# Designing a minibinder against ribosomal protein L7ae

The target is the 50S ribosomal protein L7ae from Oscillospiraceae, possibly a single domain of it.

Target sequence: MNRRLLSLLGIARKAGKLSLGSDAACEAALGGGCPLVLLASDLSPRTARAVSEAAARGKAETAVLRANMDEIGCAIGKRTGVLAVNDIGFAKKLLALNAED

Its site includes a helix bearing Arg4, Ser7, Ile11, Lys14 and Ala15, followed by a loop with Gly16 and Lys17. Nearby, Asp87 leads into a helix bearing Gly89, Phe90, Lys92, Lys93 and Leu97.

The binder is a helical protein of 81 residues, starting from this sequence: DSEDKKFELLNKKANEFIEYAKKNGYSEKFTKAGATLIFIAVFGKEEPEYYKKYEEEVKKSGLTEEEREYLERLKERILSQ

Folding the sequences together gives this model.
Amino acid sequence: MNRRLLSLLGIARKAGKLSLGSDAACEAALGGGCPLVLLASDLSPRTARAVSEAAARGKAETAVLRANMDEIGCAIGKRTGVLAVNDIGFAKKLLALNAED
Amino acid sequence: DSEDKKFELLNKKANEFIEYAKKNGYSEKFTKAGATLIFIAVFGKEEPEYYKKYEEEVKKSGLTEEEREYLERLKERILSQ
Repeated sequence: MNRRLLSLLGIARKAGKLSLGSDAACEAALGGGCPLVLLASDLSPRTARAVSEAAARGKAETAVLRANMDEIGCAIGKRTGVLAVNDIGFAKKLLALNAED
Repeated sequence: DSEDKKFELLNKKANEFIEYAKKNGYSEKFTKAGATLIFIAVFGKEEPEYYKKYEEEVKKSGLTEEEREYLERLKERILSQ
């Protein structure tokens, strides 16, 4: 479990940099101010594909988190399978942390 | 000076600020701006355009002069560590 990843997600939420849930995340990606959409590791393949297609249309990058919905819920105070990251600085750091082994 | 030290500083300062702002009844707008500023102060020195963009957004945000002065002092305190 990547504690730094989950902690940064919590801070990003409190900084107002996240849109939560598939509908809100797709809306954020299509709106043009969202560099990154994150998917929970246990998100259904069907939902993941639908969200990824919306993100691609909005030119947002997608990544699968090394965290499931329960872990995300504990970190940010709301269980969700999809998060849009609406800030490039947070997006870059989250991607870097998610890529660490 | 490792990434670990910066991450620990971020966690400490951001959570302390957020708790302080909540306890003292500051607005969500102020709380979000301050949390963002702390992140930038810890990690953003390599991206001056990002920091400049943030300052422009704060100027347009409708924060009071007192709120902006608080955030400037907070930034200076974090950078001095």

All structures and binding outcomes here are predicted by computation, not measured. Each trial mutates the best binder so far, called the parent, and is compared with it.

## Aspartate 4 to leucine, lysine 32 to arginine

Q: Are aspartate 4 to leucine and lysine 32 to arginine likely to reinforce the interaction?

A: No, they likely leave it as is, and the parent stays. In binder helix 1, Leu4 gives up a salt bridge and only grazes target Arg4. In helix 2, Arg32 rests against target Ala15 and Gly16, as lysine did. The salt bridge appears dispensable in this pairing.

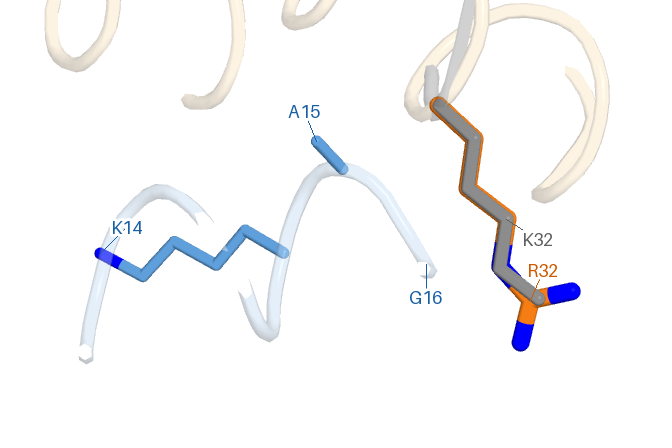
Lysine 32 to arginine near target Lys14, Ala15 and Gly16, with the old side chain gray, the new one orange and target residues blue. Here and below, any dashes link polar atoms that lie close in one sampled model; some don't hold up in repeat predictions, and the text doesn't count them.

## Asparagine 11 to methionine, alanine 14 to leucine

Q: What are asparagine 11 to methionine and alanine 14 to leucine likely to do to binding?

A: Likely diminish it, so both are dropped. Met11 trades a hydrogen bond to target Ser7 for contact with target Ile11, which Leu14 also touches, as alanine did. Binder Glu49 gains a salt bridge to target Lys92, but binder Ile18 and Tyr50 lose target Lys14 and Asp87, respectively. Crowding around target Ile11 may shift helix 1.

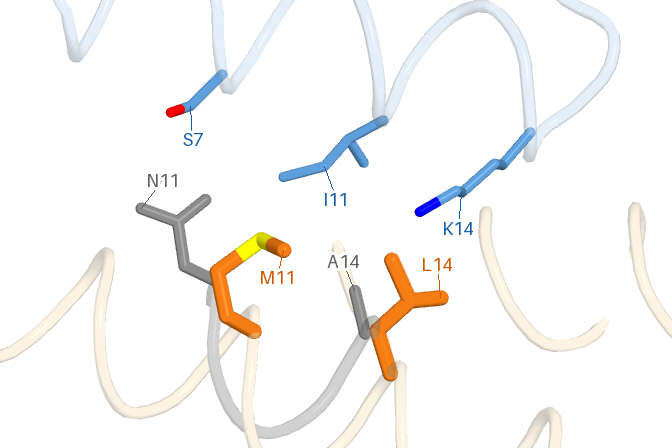
Asparagine 11 to methionine and alanine 14 to leucine, beside target Ser7, Ile11 and Lys14.

## Phenylalanine 39 to leucine, phenylalanine 43 to tyrosine

Q: True or false: with phenylalanine 39 to leucine and phenylalanine 43 to tyrosine, the variant binds about as well as the parent?

A: False; it is predicted to bind far worse and is discarded. In the parent's helix 2, Phe39 nestles among target Leu8, Gly89, Phe90 and Lys93, while Phe43 lies against that same lysine. The variant cannot be placed reliably on the target, so its contacts offer no explanation.

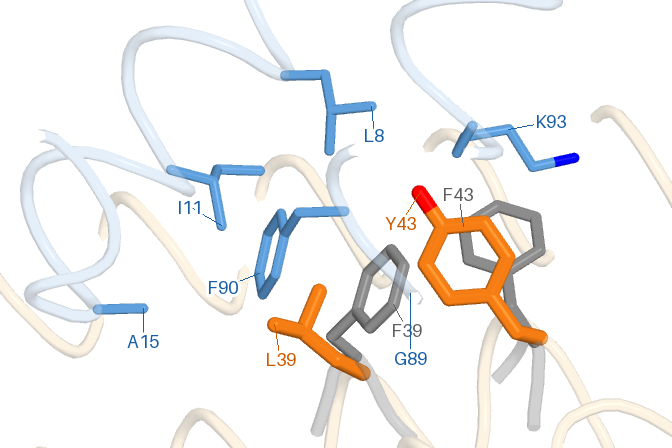
Phenylalanine 39 to leucine and phenylalanine 43 to tyrosine, overlaid on the parent's position near target Leu8, Gly89, Phe90 and Lys93.

## Asparagine 11 to glutamine

Q: Suppose someone changes asparagine 11 to glutamine. Is that an upgrade for binding?

A: No, the prediction is more of a wash, and asparagine stays. The longer amide still hydrogen-bonds to target Ser7, although binder Tyr50 loses hold of target Asp87. Either amide seems to suit the serine's hydroxyl.

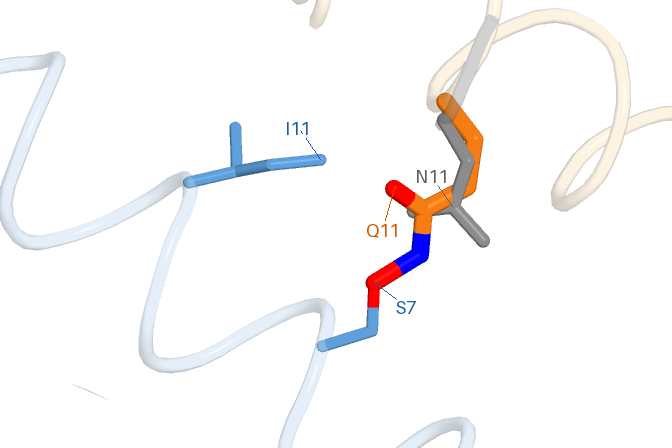
Asparagine 11 to glutamine, beside target Ser7 and Ile11.

## Glycine 44 to tyrosine

Q: Does glycine 44 to tyrosine help or hurt?

A: It helps predicted binding, and the variant becomes the parent. Glycine in helix 2 made no lasting contact, whereas Tyr44 lies against target Gly89 and hydrogen-bonds to its backbone. In helix 3, binder Tyr50 switches its hydrogen bond from target Asp87 to Lys92. Having no side chain, the target's glycine probably lets the ring come close.

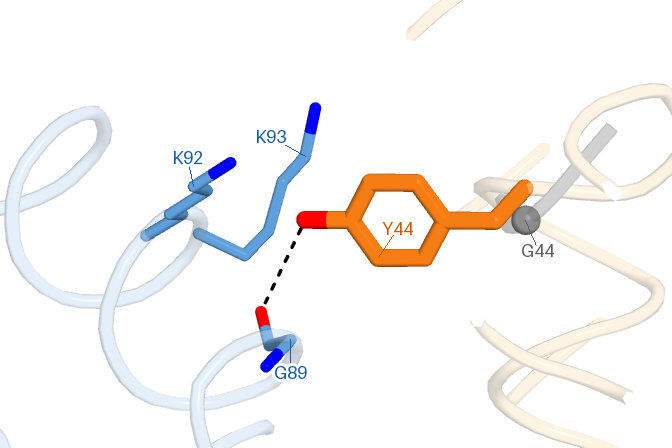
Glycine 44 to tyrosine, beside target Gly89, Lys92 and Lys93.

## Aspartate 1 to serine, alanine 35 to leucine

Q: Is the interaction likely to be reinforced by aspartate 1 to serine and alanine 35 to leucine?

A: Yes, likely reinforced, and both carry forward. Position 1, at the binder's tip, stays clear of the target. In helix 2, Leu35 keeps alanine's contact with target Ala15 and also reaches target Lys14, which binder Asn15 and Ile18 release. Leucine covering the lysine's nonpolar stem is a plausible cause, though it is not tested alone.

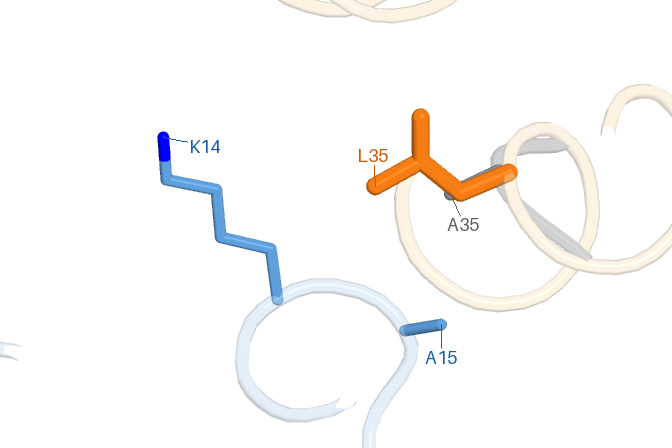
Alanine 35 to leucine, beside target Lys14 and Ala15.

## Lysine 5 to arginine

Q: What is lysine 5 to arginine likely to do to binding?

A: Likely nothing, so lysine remains. This helix 1 position keeps its positive charge, and neither side chain engages the target.

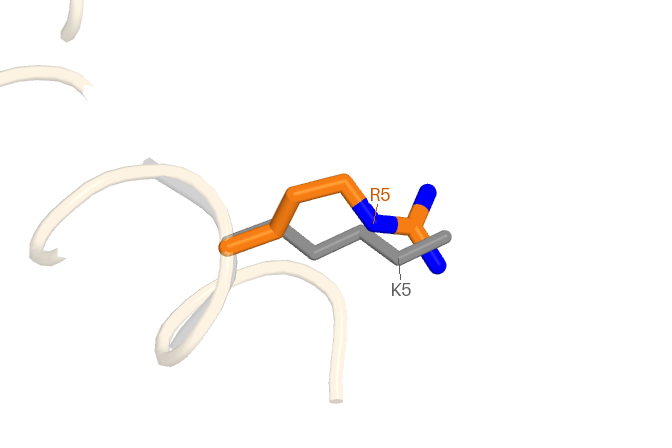
Lysine 5 to arginine, with no target residue close enough to draw.

## Glutamine 81 to asparagine

Q: The claim is that glutamine 81 to asparagine leaves binding about equal to the parent's. True or false?

A: True, as modelled, and the parent stands. The binder's last residue merely becomes a shorter amide, with no persistent target contact before or after.

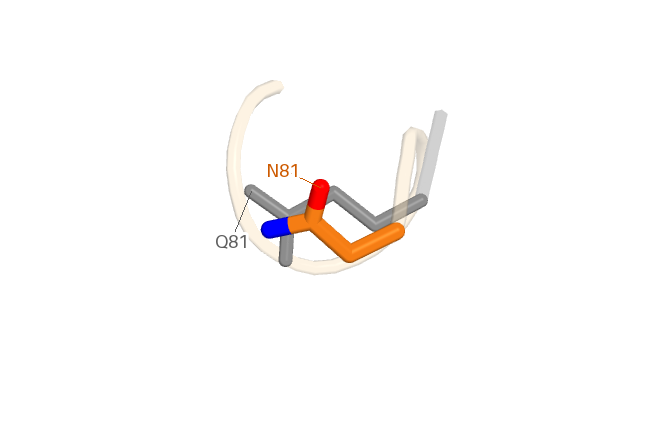
Glutamine 81 to asparagine, with no target residue nearby to show.

## Phenylalanine 7 to glutamine, lysine 53 to asparagine

Q: Would swapping phenylalanine 7 to glutamine and lysine 53 to asparagine be an upgrade?

A: No, it is computed to be a wash, and neither is kept. In helix 1, Phe7 spans target Arg4, Lys93 and Leu97, while Gln7 retains only the arginine. In helix 3, position 53 goes from brushing target Asp87 to brushing Ile88. The ring's broad coverage seems to matter less than it looks.

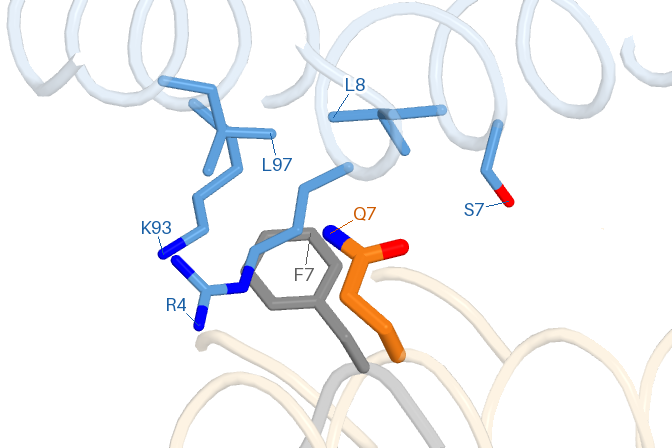
Phenylalanine 7 to glutamine, near target Arg4, Lys93 and Leu97.

## Phenylalanine 43 to tyrosine

Q: On its own, does phenylalanine 43 to tyrosine help or hurt?

A: Neither, by prediction, so phenylalanine stays. Either ring rests on target Lys93, although binder Phe7 now shifts from target Lys93 and Leu97 toward Ser7. This casts suspicion on Leu39, or the combination, for the earlier large loss, but the parent has changed since then.

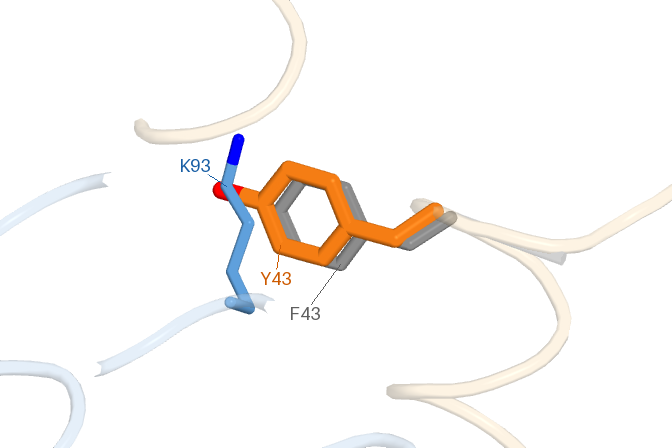
Phenylalanine 43 to tyrosine, beside target Lys93.

## Lysine 29 to aspartate, phenylalanine 39 to asparagine

Q: Are lysine 29 to aspartate and phenylalanine 39 to asparagine likely to reinforce the interaction?

A: Yes, likely so, and this is the new parent. Position 29 in helix 2 stays off the target, and Asn39 keeps only target Phe90 among the ring's former partners. However, binder Tyr44 gains a hydrogen bond to the backbone of target Lys93, binder Tyr50 settles against target Lys92, and binder Glu57 no longer sits near the like-charged target Asp87.

The binder may seat better, or Asp29 may suit this positively charged site from a distance; the trial cannot separate these. Since asparagine is accommodated, losing the ring cannot by itself explain the Leu39 variant.

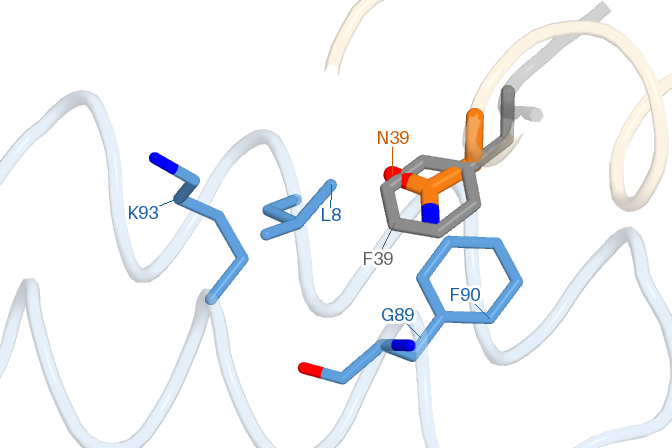
Phenylalanine 39 to asparagine, near target Leu8, Gly89, Phe90 and Lys93.

## Tyrosine 44 to glutamine, glutamate 49 to arginine

Q: What are tyrosine 44 to glutamine and glutamate 49 to arginine likely to do to binding?

A: Likely diminish it greatly, so both are rejected. Gln44 still hydrogen-bonds to the backbone of target Gly89, but loses the ring's packing there and the bond to target Lys93. In helix 3, where glutamate skimmed target Lys92, Arg49 brings positive charges together. Lost packing and repulsion may both contribute.

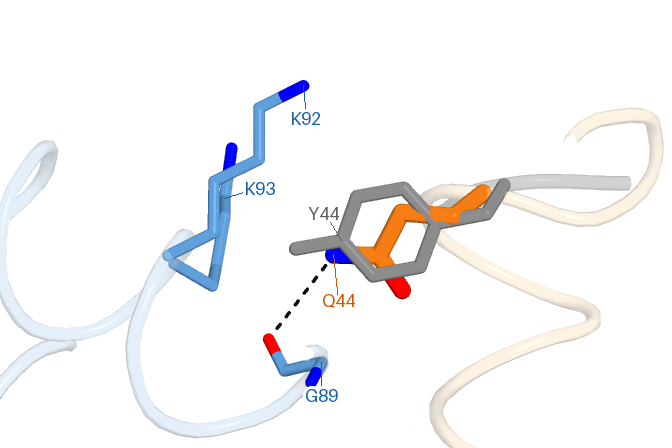
Tyrosine 44 to glutamine, beside target Gly89, Lys92 and Lys93.

## Tyrosine 51 to tryptophan, arginine 68 to isoleucine

Q: True or false: tyrosine 51 to tryptophan with arginine 68 to isoleucine binds about as well as the parent?

A: True, in the prediction, and the parent is retained. These positions, in helices 3 and 4, engage the target in neither design. Binder Tyr50 loses its packing against target Lys92 and binder Glu57 nears target Asp87, apparently at little cost.

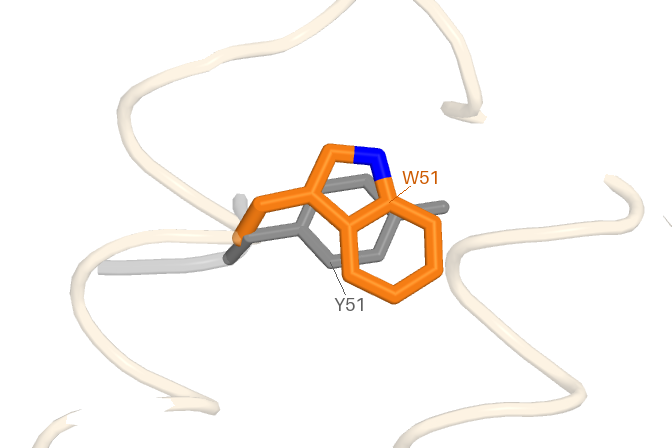
Tyrosine 51 to tryptophan, with no target residue near enough to appear.

## Phenylalanine 7 to tyrosine, threonine 36 to glutamate

Q: Suppose we make phenylalanine 7 to tyrosine and threonine 36 to glutamate. Is that an upgrade?

A: No, the expected result is a wash, and neither is adopted. Tyr7 keeps the ring's contacts with target Arg4, Lys93 and Leu97. In helix 2, Glu36 touches target Lys17 as threonine did and adds a salt bridge, but it and binder Glu57 lie near target Asp87. Binder Tyr44 also loses its hydrogen bond to target Lys93. The gains and losses may cancel.

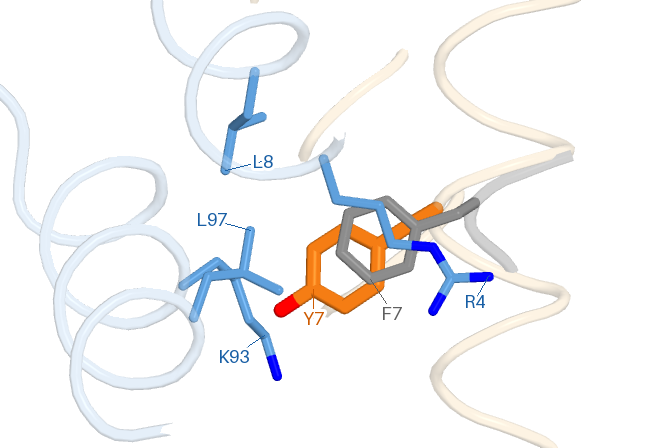
Phenylalanine 7 to tyrosine, near target Arg4, Leu8, Lys93 and Leu97.

## Alanine 14 to isoleucine, tyrosine 44 to asparagine

Q: Do alanine 14 to isoleucine and tyrosine 44 to asparagine help or hurt?

A: They hurt predicted binding and are set aside. Ile14, like alanine, touches target Ile11. Asn44 scarcely reaches target Gly89 and loses tyrosine's backbone hydrogen bonds, while binder Tyr50 loses packing against target Lys92. Asparagine is probably too short, although added bulk at position 14 may share the blame.

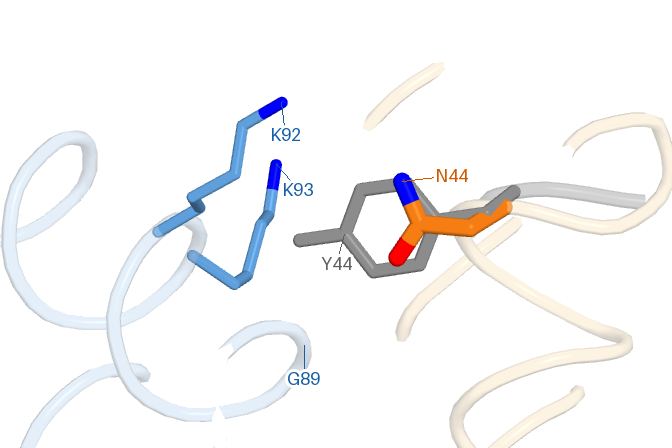
Tyrosine 44 to asparagine, beside target Gly89, Lys92 and Lys93.

## Aspartate 4 to glutamate, leucine 35 to arginine

Q: Is the interaction likely to be reinforced by aspartate 4 to glutamate and leucine 35 to arginine?

A: No, likely severely undermined, so the parent holds. There, Asp4 pairs with target Arg4, and Leu35 covers target Lys14 and Ala15. The variant has no dependable modelled arrangement to inspect. Arg35 is the likelier culprit, since it puts positive charge beside a lysine, whereas Glu4 keeps the original charge.

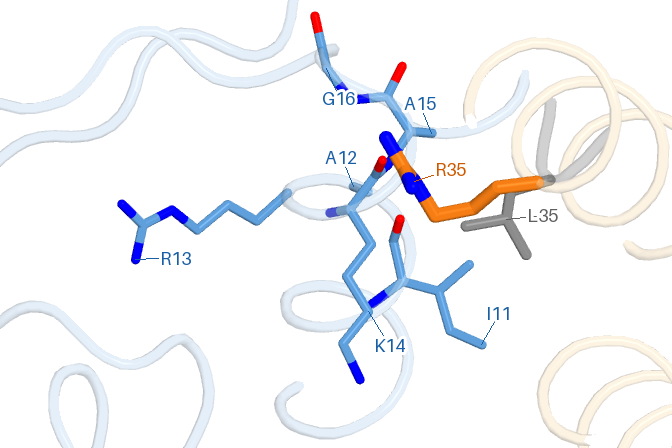
Leucine 35 to arginine, overlaid on the parent's position near target Ile11, Arg13, Lys14 and Ala15.

## What the target wants

The best design carries Ser1, Asp29, Leu35, Asn39 and Tyr44. It is predicted to bind far better than the starting design, with a confidently modelled interface.

Final sequence: SSEDKKFELLNKKANEFIEYAKKNGYSEDFTKAGLTLINIAVFYKEEPEYYKKYEEEVKKSGLTEEEREYLERLKERILSQ

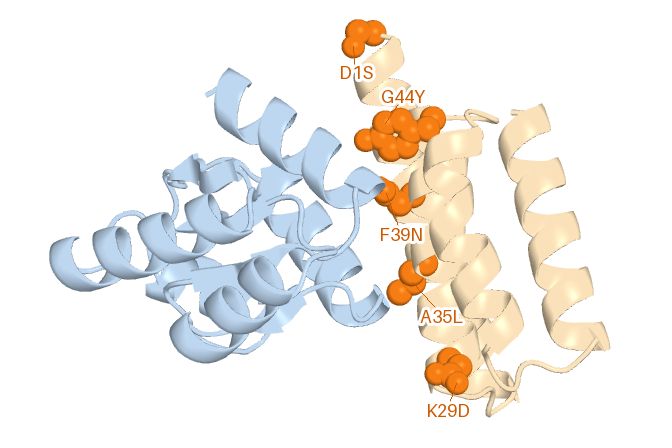
The final complex, with the target pale blue, the binder pale orange and side chains that differ from the start as orange spheres.

The predictions most clearly favor tyrosine at binder position 44, covering target Gly89 and hydrogen-bonding to the backbone, with binder Tyr50 engaging target Lys92. They also favor nonpolar Leu35 over target Lys14 and Ala15, and small, polar Asn39 against target Phe90, though each arrives with a companion mutation.

Other good choices appear to be an amide at binder position 11 for target Ser7, alanine at 14 against target Ile11, and an aromatic ring at 43 against target Lys93. Binder Glu3, Asp4 and Glu57 supply salt bridges to target Lys93, Arg4 and Lys17, respectively, although positions 4 and 7 tolerate change.

The predictions caution against arginine at 35 or 49 near the target's lysines, amides at 44, extra bulk at 14 and leucine at 39. Each of these warnings rests on paired mutations, so the individual blame remains an inference.